# A nanobody interface on PhnG

## The covered surface

The binder covers a face of the phosphonate metabolism protein PhnG from Pseudomonadota where β-strands meet helices, and arginines lie among nonpolar and aromatic side chains. All structures and outcomes here are computational predictions, untested by experiment.

Target: MTPTQRHRVLALTPHTRLLSVWQTLGIQTSHRCVRGPETGMAMVRGRMGGSGSAFNLGEMTLTRASVMLEDGSLGHGWVAGRDQDQAELIALIDACARHESWARRIDTELVEPLAQALEEERAQASRQAAATRVDFFTMVRGE

Starting nanobody: EVQLVESGGGLVQAGGSLRLSCVASGITIEDAMMAWYRQPPGNERDWVATIMDELLEFADSVKGRFTVSRDNAKNTLYLQMNSLEPEDTATYYCWDDDYDIWGQGTLVTVSS

A model of the two together, with the target as the first chain:
């Protein structure tokens, strides 16, 4: 699973659920923020006709963070909205997921189970015709 | 074989425009987190812009003047630079988060 695919799973998972699963892994490491956490505005891009020229659809509130582990390993996190603790947690998980000591555990014990849960939840919502948001308002798109 | 190659740099007068290209090979850039950085002569590398899926974020110094786009069919990331100022003079670098790789850079010189 690529860092991009992993980030999609982390960002779509509710903060309290992500924190709970993260704590279950028992990974202990110190980190510091090297960027943010900071809330700002990001531009949303769209494409006309799928392969047409990109254009601005609008702006959305985005929170981002970058963290560094004691050994210099760097991680990045971003989420729609204003939850700074969530962005920092995602950045921490990303830094650890790139670390050889923890990458496999994070993939198999955190990311894959959460990805499966998100896929089932999206499939259920789609079947109930409960498309309450346009996908361009989320950080990570399905499919 | 994973590689990023920037091009499109050159000499331009203040107020002018340039479009930089970053062609990726050996990887696919669709949906990936990618960024542009720049290194002014004698200075540290500064962040310019990031694209994450369809979301764009810009450094305050370039907001409103620069934009980023991605052509998935050509596996190419673009930086469109408008209203250029002498302070934009730098070597511009493309970066990919998935592979943590950089291009070689392309020099932009803005004359007053």
């Amino acid at each position: 699973m690529t860092p991009t695919q992993r980030h999609r799973v982390l960002a779509l998972t509710p903060h309290t659920r992500l924190l709970s699963v993260w704590q279950t892994l028992g990974i202990q490491t110190s980190h510091r923020c090297v960027r943010g956490p900071e809330t700002g505005m990001a531009m949303v891009r769209g494409r006309m006709g799928g392969s047409g020229s990109a254009f601005n659809l609008g702006e959305m509130t985005l929170t981002r963070a970058s963290v560094m582990l004691e050994d210099g390993s760097l991680g990045h996190g971003w989420v729609a909205g204003r939850d700074q603790d969530q962005a920092e947690l995602i950045a921490l998980i990303d830094a650890c997921a790139r670390h050889e000591s923890w990458a496999r555990r994070i993939d198999t014990e955190l990311v894959e189970p959460l990805a499966q849960a998100l896929e089932e939840e999206r499939a259920q919502a789609s079947r109930q015709a409960a498309a309450t948001r346009v996908d361009f308002f989320t950080m990570v798109r399905g499919e | 074989e994973v590689q990023l190659v920037e091009s499109g740099g050159g000499l331009v007068q203040a107020g002018g425009s340039l479009r930089l290209s970053c062609v990726a090979s050996g990887i696919t850039i669709e949906d990936a987190m990618m960024a542009w950085y720049r290194q002014p002569p004698g200075n540290e590398r500064d962040w310019v812009a990031t694209i994450m899926d369809e979301l764009l974020e810009f450094a305050d110094s370039v907001k409103g003047r620069f934009t980023v786009s991605r052509d998935n069919a050509k596996n190419t990331l673009y930086l469109q630079m408008n209203s250029l100022e002498p302070e934009d003079t730098a070597t511009y670098y493309c970066w990919d988060d998935d592979y943590d790789i950089w291009g070689q850079g392309t020099l932009v010189t803005v004359s007053s």

Numbering is sequential along each chain and follows no antibody scheme. Each step makes replacements in the binder and is compared with the reference, the best design so far.

## Binder loops around target Trp78

Step 1 puts leucine in place of Met52, which rests on target Trp78, and valine in place of Glu57, which forms a salt bridge with target Arg64. Under these replacements, predicted affinity moves sharply downward. No reliable pose emerges. Losing the acid beside Arg64 is a plausible cause, though neither change is isolated.

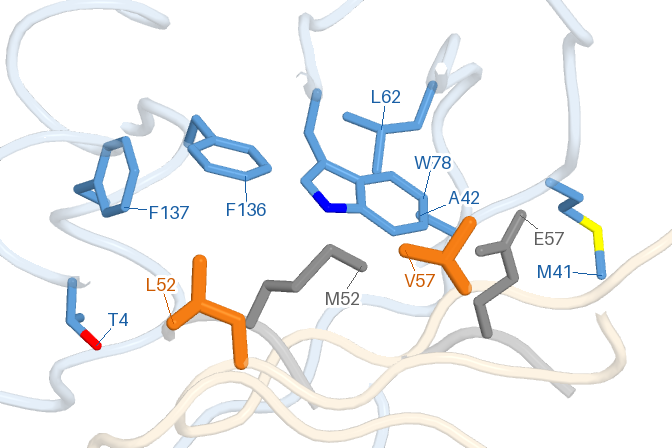
Valine in place of Glu57 and leucine in place of Met52 near target Leu62 and Trp78, with old side chains gray, new ones orange and target residues blue. Dashes in these pictures mark polar contacts in a single prediction; the text follows the consensus of the predictions, so the two can differ.

Step 2 puts glutamate in place of Asp53, which has no stable partner, and tryptophan in place of Asp97, which pairs with target Arg98. The combination is essentially neutral for predicted affinity and is not kept. Glu53 pairs with target Arg8, while Trp97 lies against target Pro3, His7, His76, Trp78, Asp94 and Arg98. These gains may only offset the lost salt bridge.

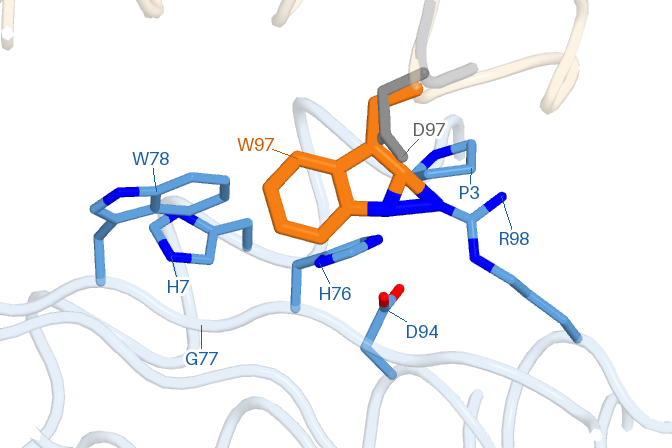
Tryptophan in place of Asp97, with target His7, Trp78, Asp94 and Arg98.

Step 3 puts valine in place of Ala32, which grazes target Thr4, and aspartate in place of Glu57, the partner of target Arg64. The prediction reads as a large gain in affinity, and this design becomes the reference. Asp57 keeps the salt bridge, meets target Ala42 and Leu62, and hydrogen-bonds to target Trp78. Val32 remains marginal, but its neighbours gain contacts with target Thr4, His7 and Arg8. The shorter acid may fit better, although either replacement could contribute.

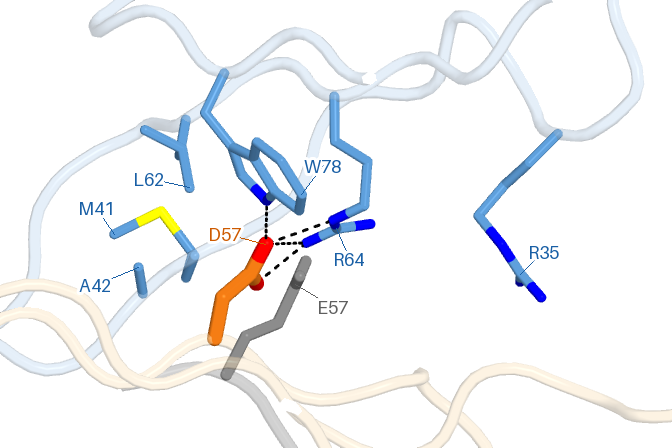
Aspartate in place of Glu57, with target Ala42, Leu62, Arg64 and Trp78.

Step 4 puts tyrosine in place of Asp97, which now bonds to target His7 and Arg98. In short, better binding is predicted, and the tyrosine is carried forward. It nestles among target Pro3, Thr4, His7, Trp78 and Arg98 and hydrogen-bonds to target Asp94. Filling this pocket with a polar-tipped ring apparently outweighs the lost salt bridge.

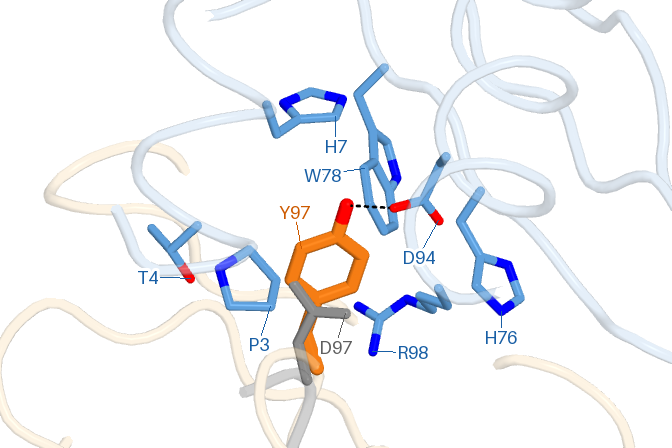
Tyrosine in place of Asp97, with target Pro3, His7, Trp78 and Asp94.

Step 5 puts isoleucine in place of Leu55, which contacts target Ala42, Met60 and Leu62, and tyrosine in place of Phe58, which brushes target Arg64. These CDR2 replacements have little influence on predicted binding, and the reference stands. Ile55 retains only Met60, while Tyr58 reaches target Met43, perhaps an even trade.

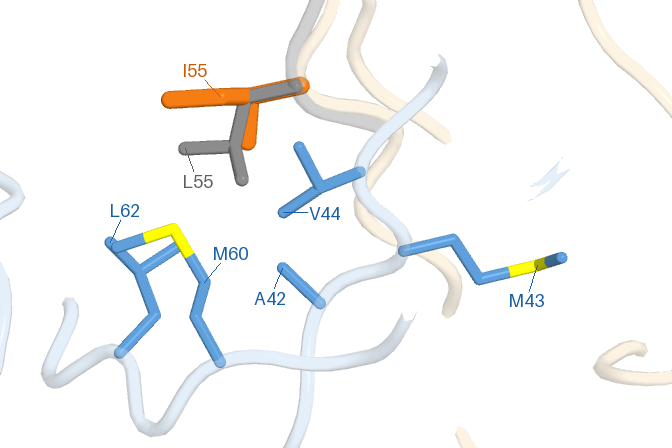
Isoleucine in place of Leu55, with target Ala42, Met60 and Leu62.

Step 6 puts aspartate in place of Glu54, which engages target Arg45 and Arg47, and glutamate in place of the pocket-filling Tyr97. With both, computed affinity falls steeply. Asp54 loses the Arg47 salt bridge. Glu97 pairs with target Arg98 but gives up most of the ring's packing and approaches target Asp94, which probably repels it.

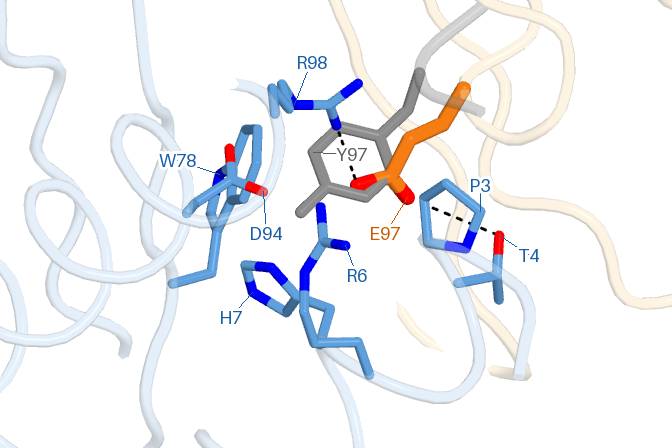
Glutamate in place of Tyr97, with target Pro3, Asp94 and Arg98.

## The target's N-terminal helix

Step 7 puts glutamate in place of Asp31, which skims target Thr4 and Arg8, and histidine in place of Asp98, which touches target Pro3 and hydrogen-bonds to target Thr4 and Arg98. The pair greatly reduces predicted affinity. Glu31 finds no lasting partner, and His98 lies against target Thr2 and Pro3 without those bonds. Aspartate plausibly suits the exposed backbone amides at the start of a helix, though the two effects are not separated.

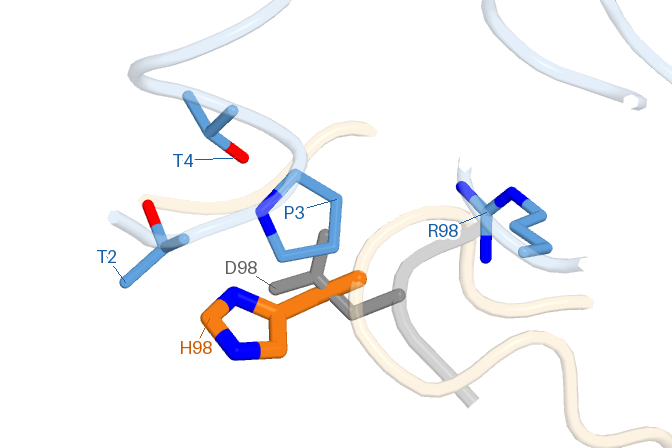
Histidine in place of Asp98, with target Thr2, Pro3 and Thr4.

Step 8 puts glutamate in place of Met33, which lies against target His7 and Trp78 and bonds through its backbone to target Thr4. The modelled result points to a large loss in affinity. Glu33 keeps only Trp78, and binder Thr50 loses touch with that ring. A charge is probably costly in this partly enclosed site.

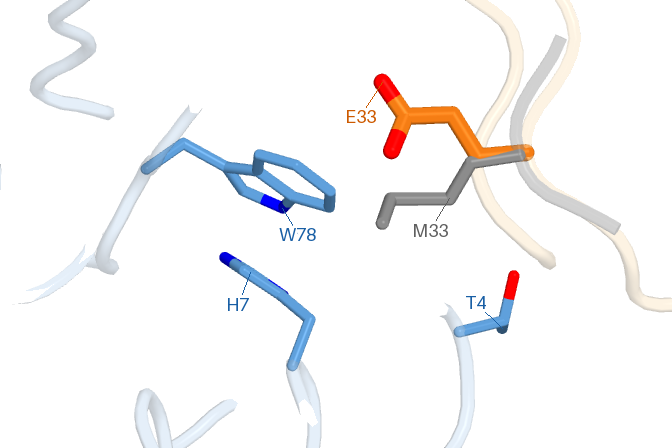
Glutamate in place of Met33, with target Thr4, His7 and Trp78.

## The strand edge and surrounding loops

Step 9 puts leucine in place of Met34, isoleucine in place of Leu55 and tyrosine in place of Phe58. Met34 has no regular target contact, Leu55 meets target Ala42, Met60 and Leu62, and Phe58 grazes target Arg64. In brief, binding is predicted to stay about level, and none is kept. Leu34 stays off the interface, Ile55 touches target Met60 and Phe136, and Tyr58 meets target Met43. New packing may balance what is lost.

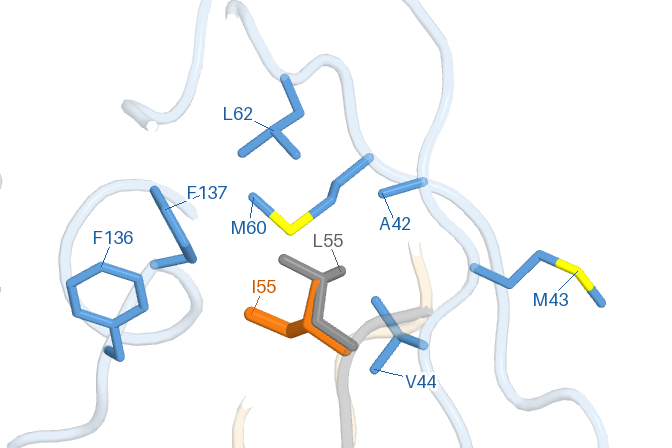
Isoleucine in place of Leu55, with target Met60, Leu62 and Phe136.

Step 10 puts aspartate in place of Glu54, valine in place of Asp57 and arginine in place of Tyr97. The original acids pair with target Arg47 and Arg64, respectively, and the tyrosine bonds to target Asp94. Together these replacements strongly disfavor predicted binding. The binder cannot be placed with confidence, possibly because several anchors disappear at once.

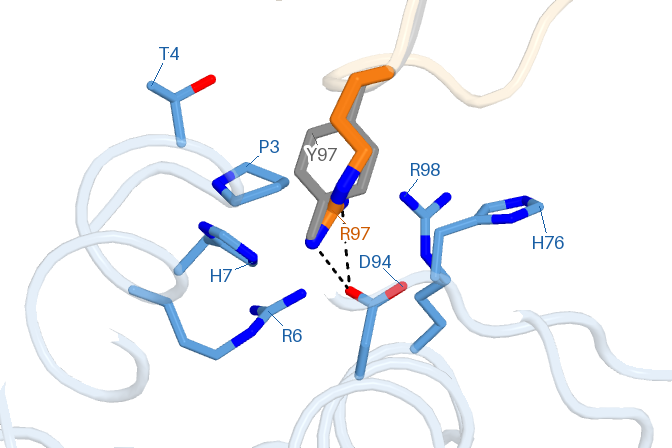
Arginine in place of Tyr97, with target His7, Asp94 and Arg98.

Step 11 puts leucine in place of Met34, which lacks a steady target partner. Under this replacement, predicted affinity hardly moves, and the reference is retained. Leu34 also makes no persistent contact, which may explain the tolerance, although binder Met33 loses its bond to target Thr4.

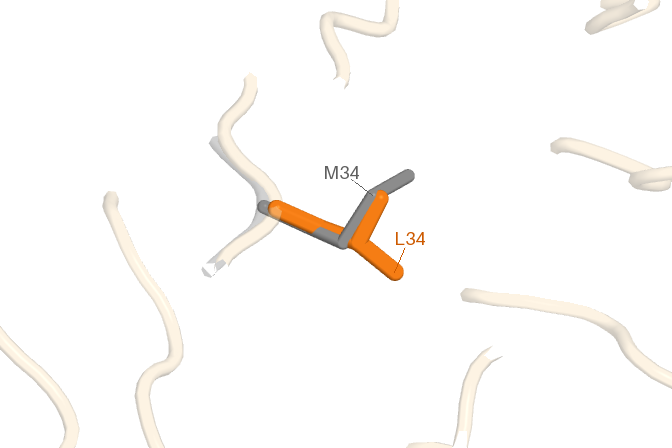
Leucine in place of Met34, with no target residue near enough to draw.

Step 12 puts aspartate in place of Glu54, the partner of target Arg45 and Arg47, and methionine in place of Leu55, which contacts target Ala42, Met60 and Leu62. The pair is about neutral for computed affinity and is not adopted. Asp54 keeps the backbone bond to Arg45 but loses Arg47, and Met55 touches only Met60. That salt bridge thus seems dispensable, implicating Glu97 in step 6.

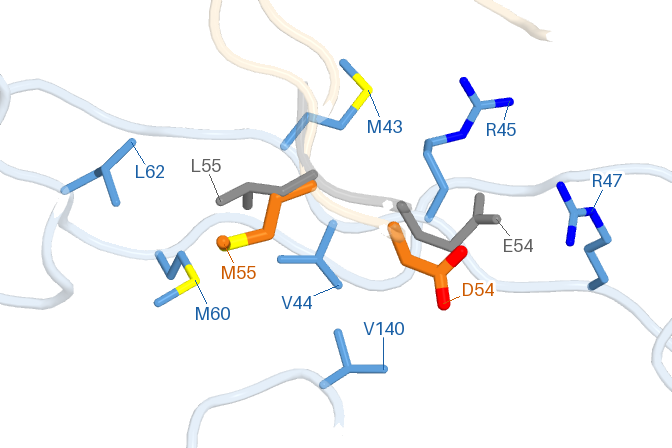
Aspartate in place of Glu54 and methionine in place of Leu55, with target Arg45, Arg47 and Met60.

Step 13 puts valine in place of Ile29, isoleucine in place of Leu55 and histidine in place of Tyr99. Of the original residues, only Leu55 consistently touches the target, at Ala42, Met60 and Leu62. The prediction indicates a gain in affinity, and all three enter the reference. Ile55 contacts Met60 alone, and the others remain off the interface. The contacts do not explain the gain.

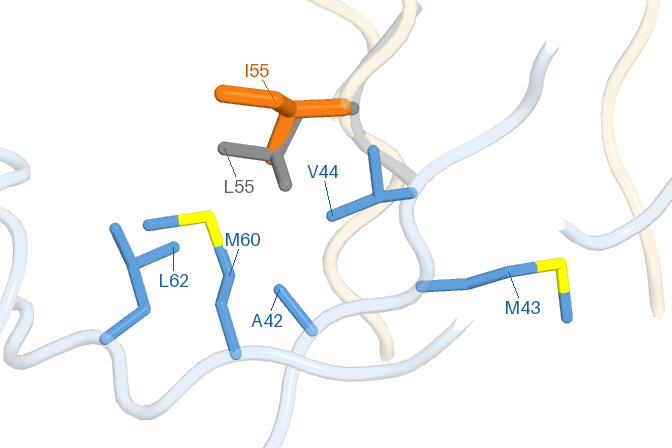
Isoleucine in place of Leu55, with target Val44, Met60 and Leu62.

## CDR3 and the target helices

Step 14 puts glutamate in place of Asp98, which contacts target Pro3, Thr4 and Arg98. In short, worse binding is predicted. Glu98 still bonds to Thr4 and adds target Thr2, but the backbone bond to Arg98 disappears, as do contacts made by binder Met33, Thr50 and Asp53. The longer side chain may nudge the binder out of position.

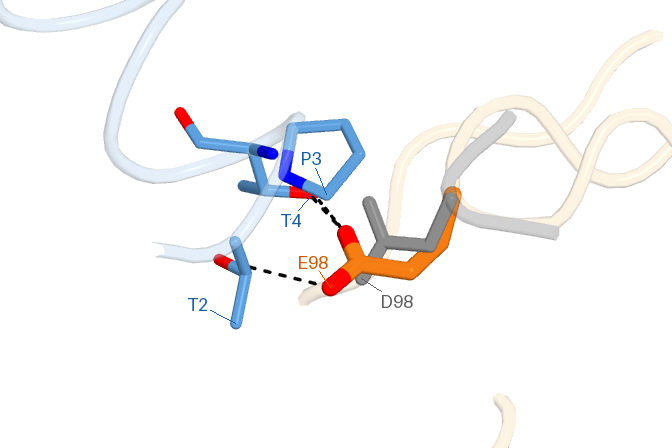
Glutamate in place of Asp98, with target Thr2, Pro3 and Thr4.

Step 15 puts glycine in place of Tyr97, which fills the pocket beside target Trp78, and glutamate in place of Asp100, which brushes target Arg98. These CDR3 replacements strongly disfavor modelled binding. Gly97 keeps only a backbone bond to Arg98. Glu100 engages target His76 and Arg98, apparently too little to compensate for an empty pocket.

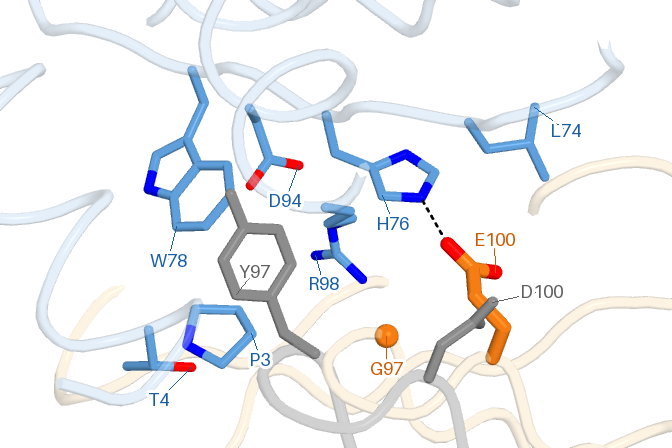
Glycine in place of Tyr97 and glutamate in place of Asp100, with target His76, Trp78 and Arg98.

Step 16 puts lysine in place of Leu56, tyrosine in place of Phe58 and aspartate in place of Tyr97. Leu56 lies along target Met43 and Arg45, Phe58 skims target Met43 and Arg64, and Tyr97 occupies its pocket. Under these replacements, predicted affinity drops sharply. No dependable pose results. Losing the ring and placing a positive charge near Arg45 are both possible causes.

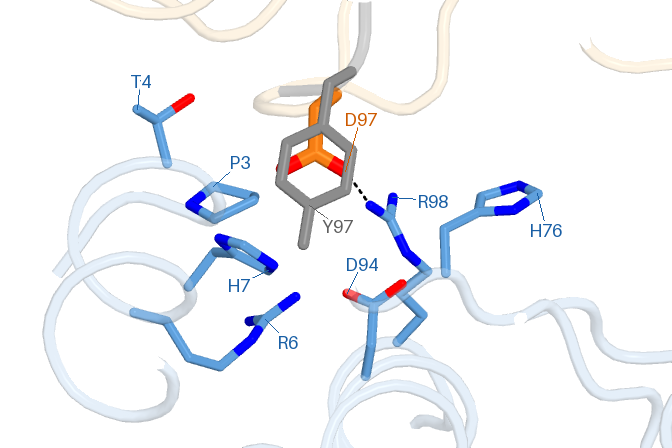
Aspartate in place of Tyr97, with target His7, Asp94 and Arg98.

## The whole interface

The best design comes from step 13 and carries Val29, Val32, Ile55, Asp57, Tyr97 and His99. It is predicted to bind far better than the starting nanobody, through a confidently modelled interface.

Final nanobody: EVQLVESGGGLVQAGGSLRLSCVASGITVEDVMMAWYRQPPGNERDWVATIMDEILDFADSVKGRFTVSRDNAKNTLYLQMNSLEPEDTATYYCWDYDHDIWGQGTLVTVSS

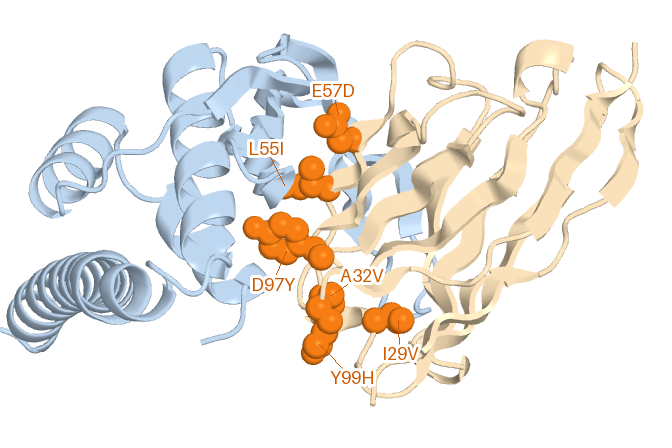
The final complex, with the target pale blue, the binder pale orange and side chains that differ from the start as orange spheres.

At the target's helices, the predictions favor tyrosine at binder position 97, filling the pocket and bonding to target Asp94. Once it is present, every variant that trades it for a charged residue or glycine fares far worse, though always alongside other changes. Single replacements support aspartate over glutamate at binder position 98, against target Thr4, and methionine over glutamate at position 33, against target His7 and Trp78.

Along the strands, the favored design pairs the backbones of binder Glu54 and Leu56 with target Arg45 and Met43, and presents a short acid at position 57 to target Arg64 and Trp78. Binder position 54 appears to accept either acid, position 55 several nonpolar side chains, and position 58 phenylalanine or tyrosine. The predictions argue against emptying the aromatic pocket, removing the acid at position 57, lengthening the one at 98 or introducing one at 33.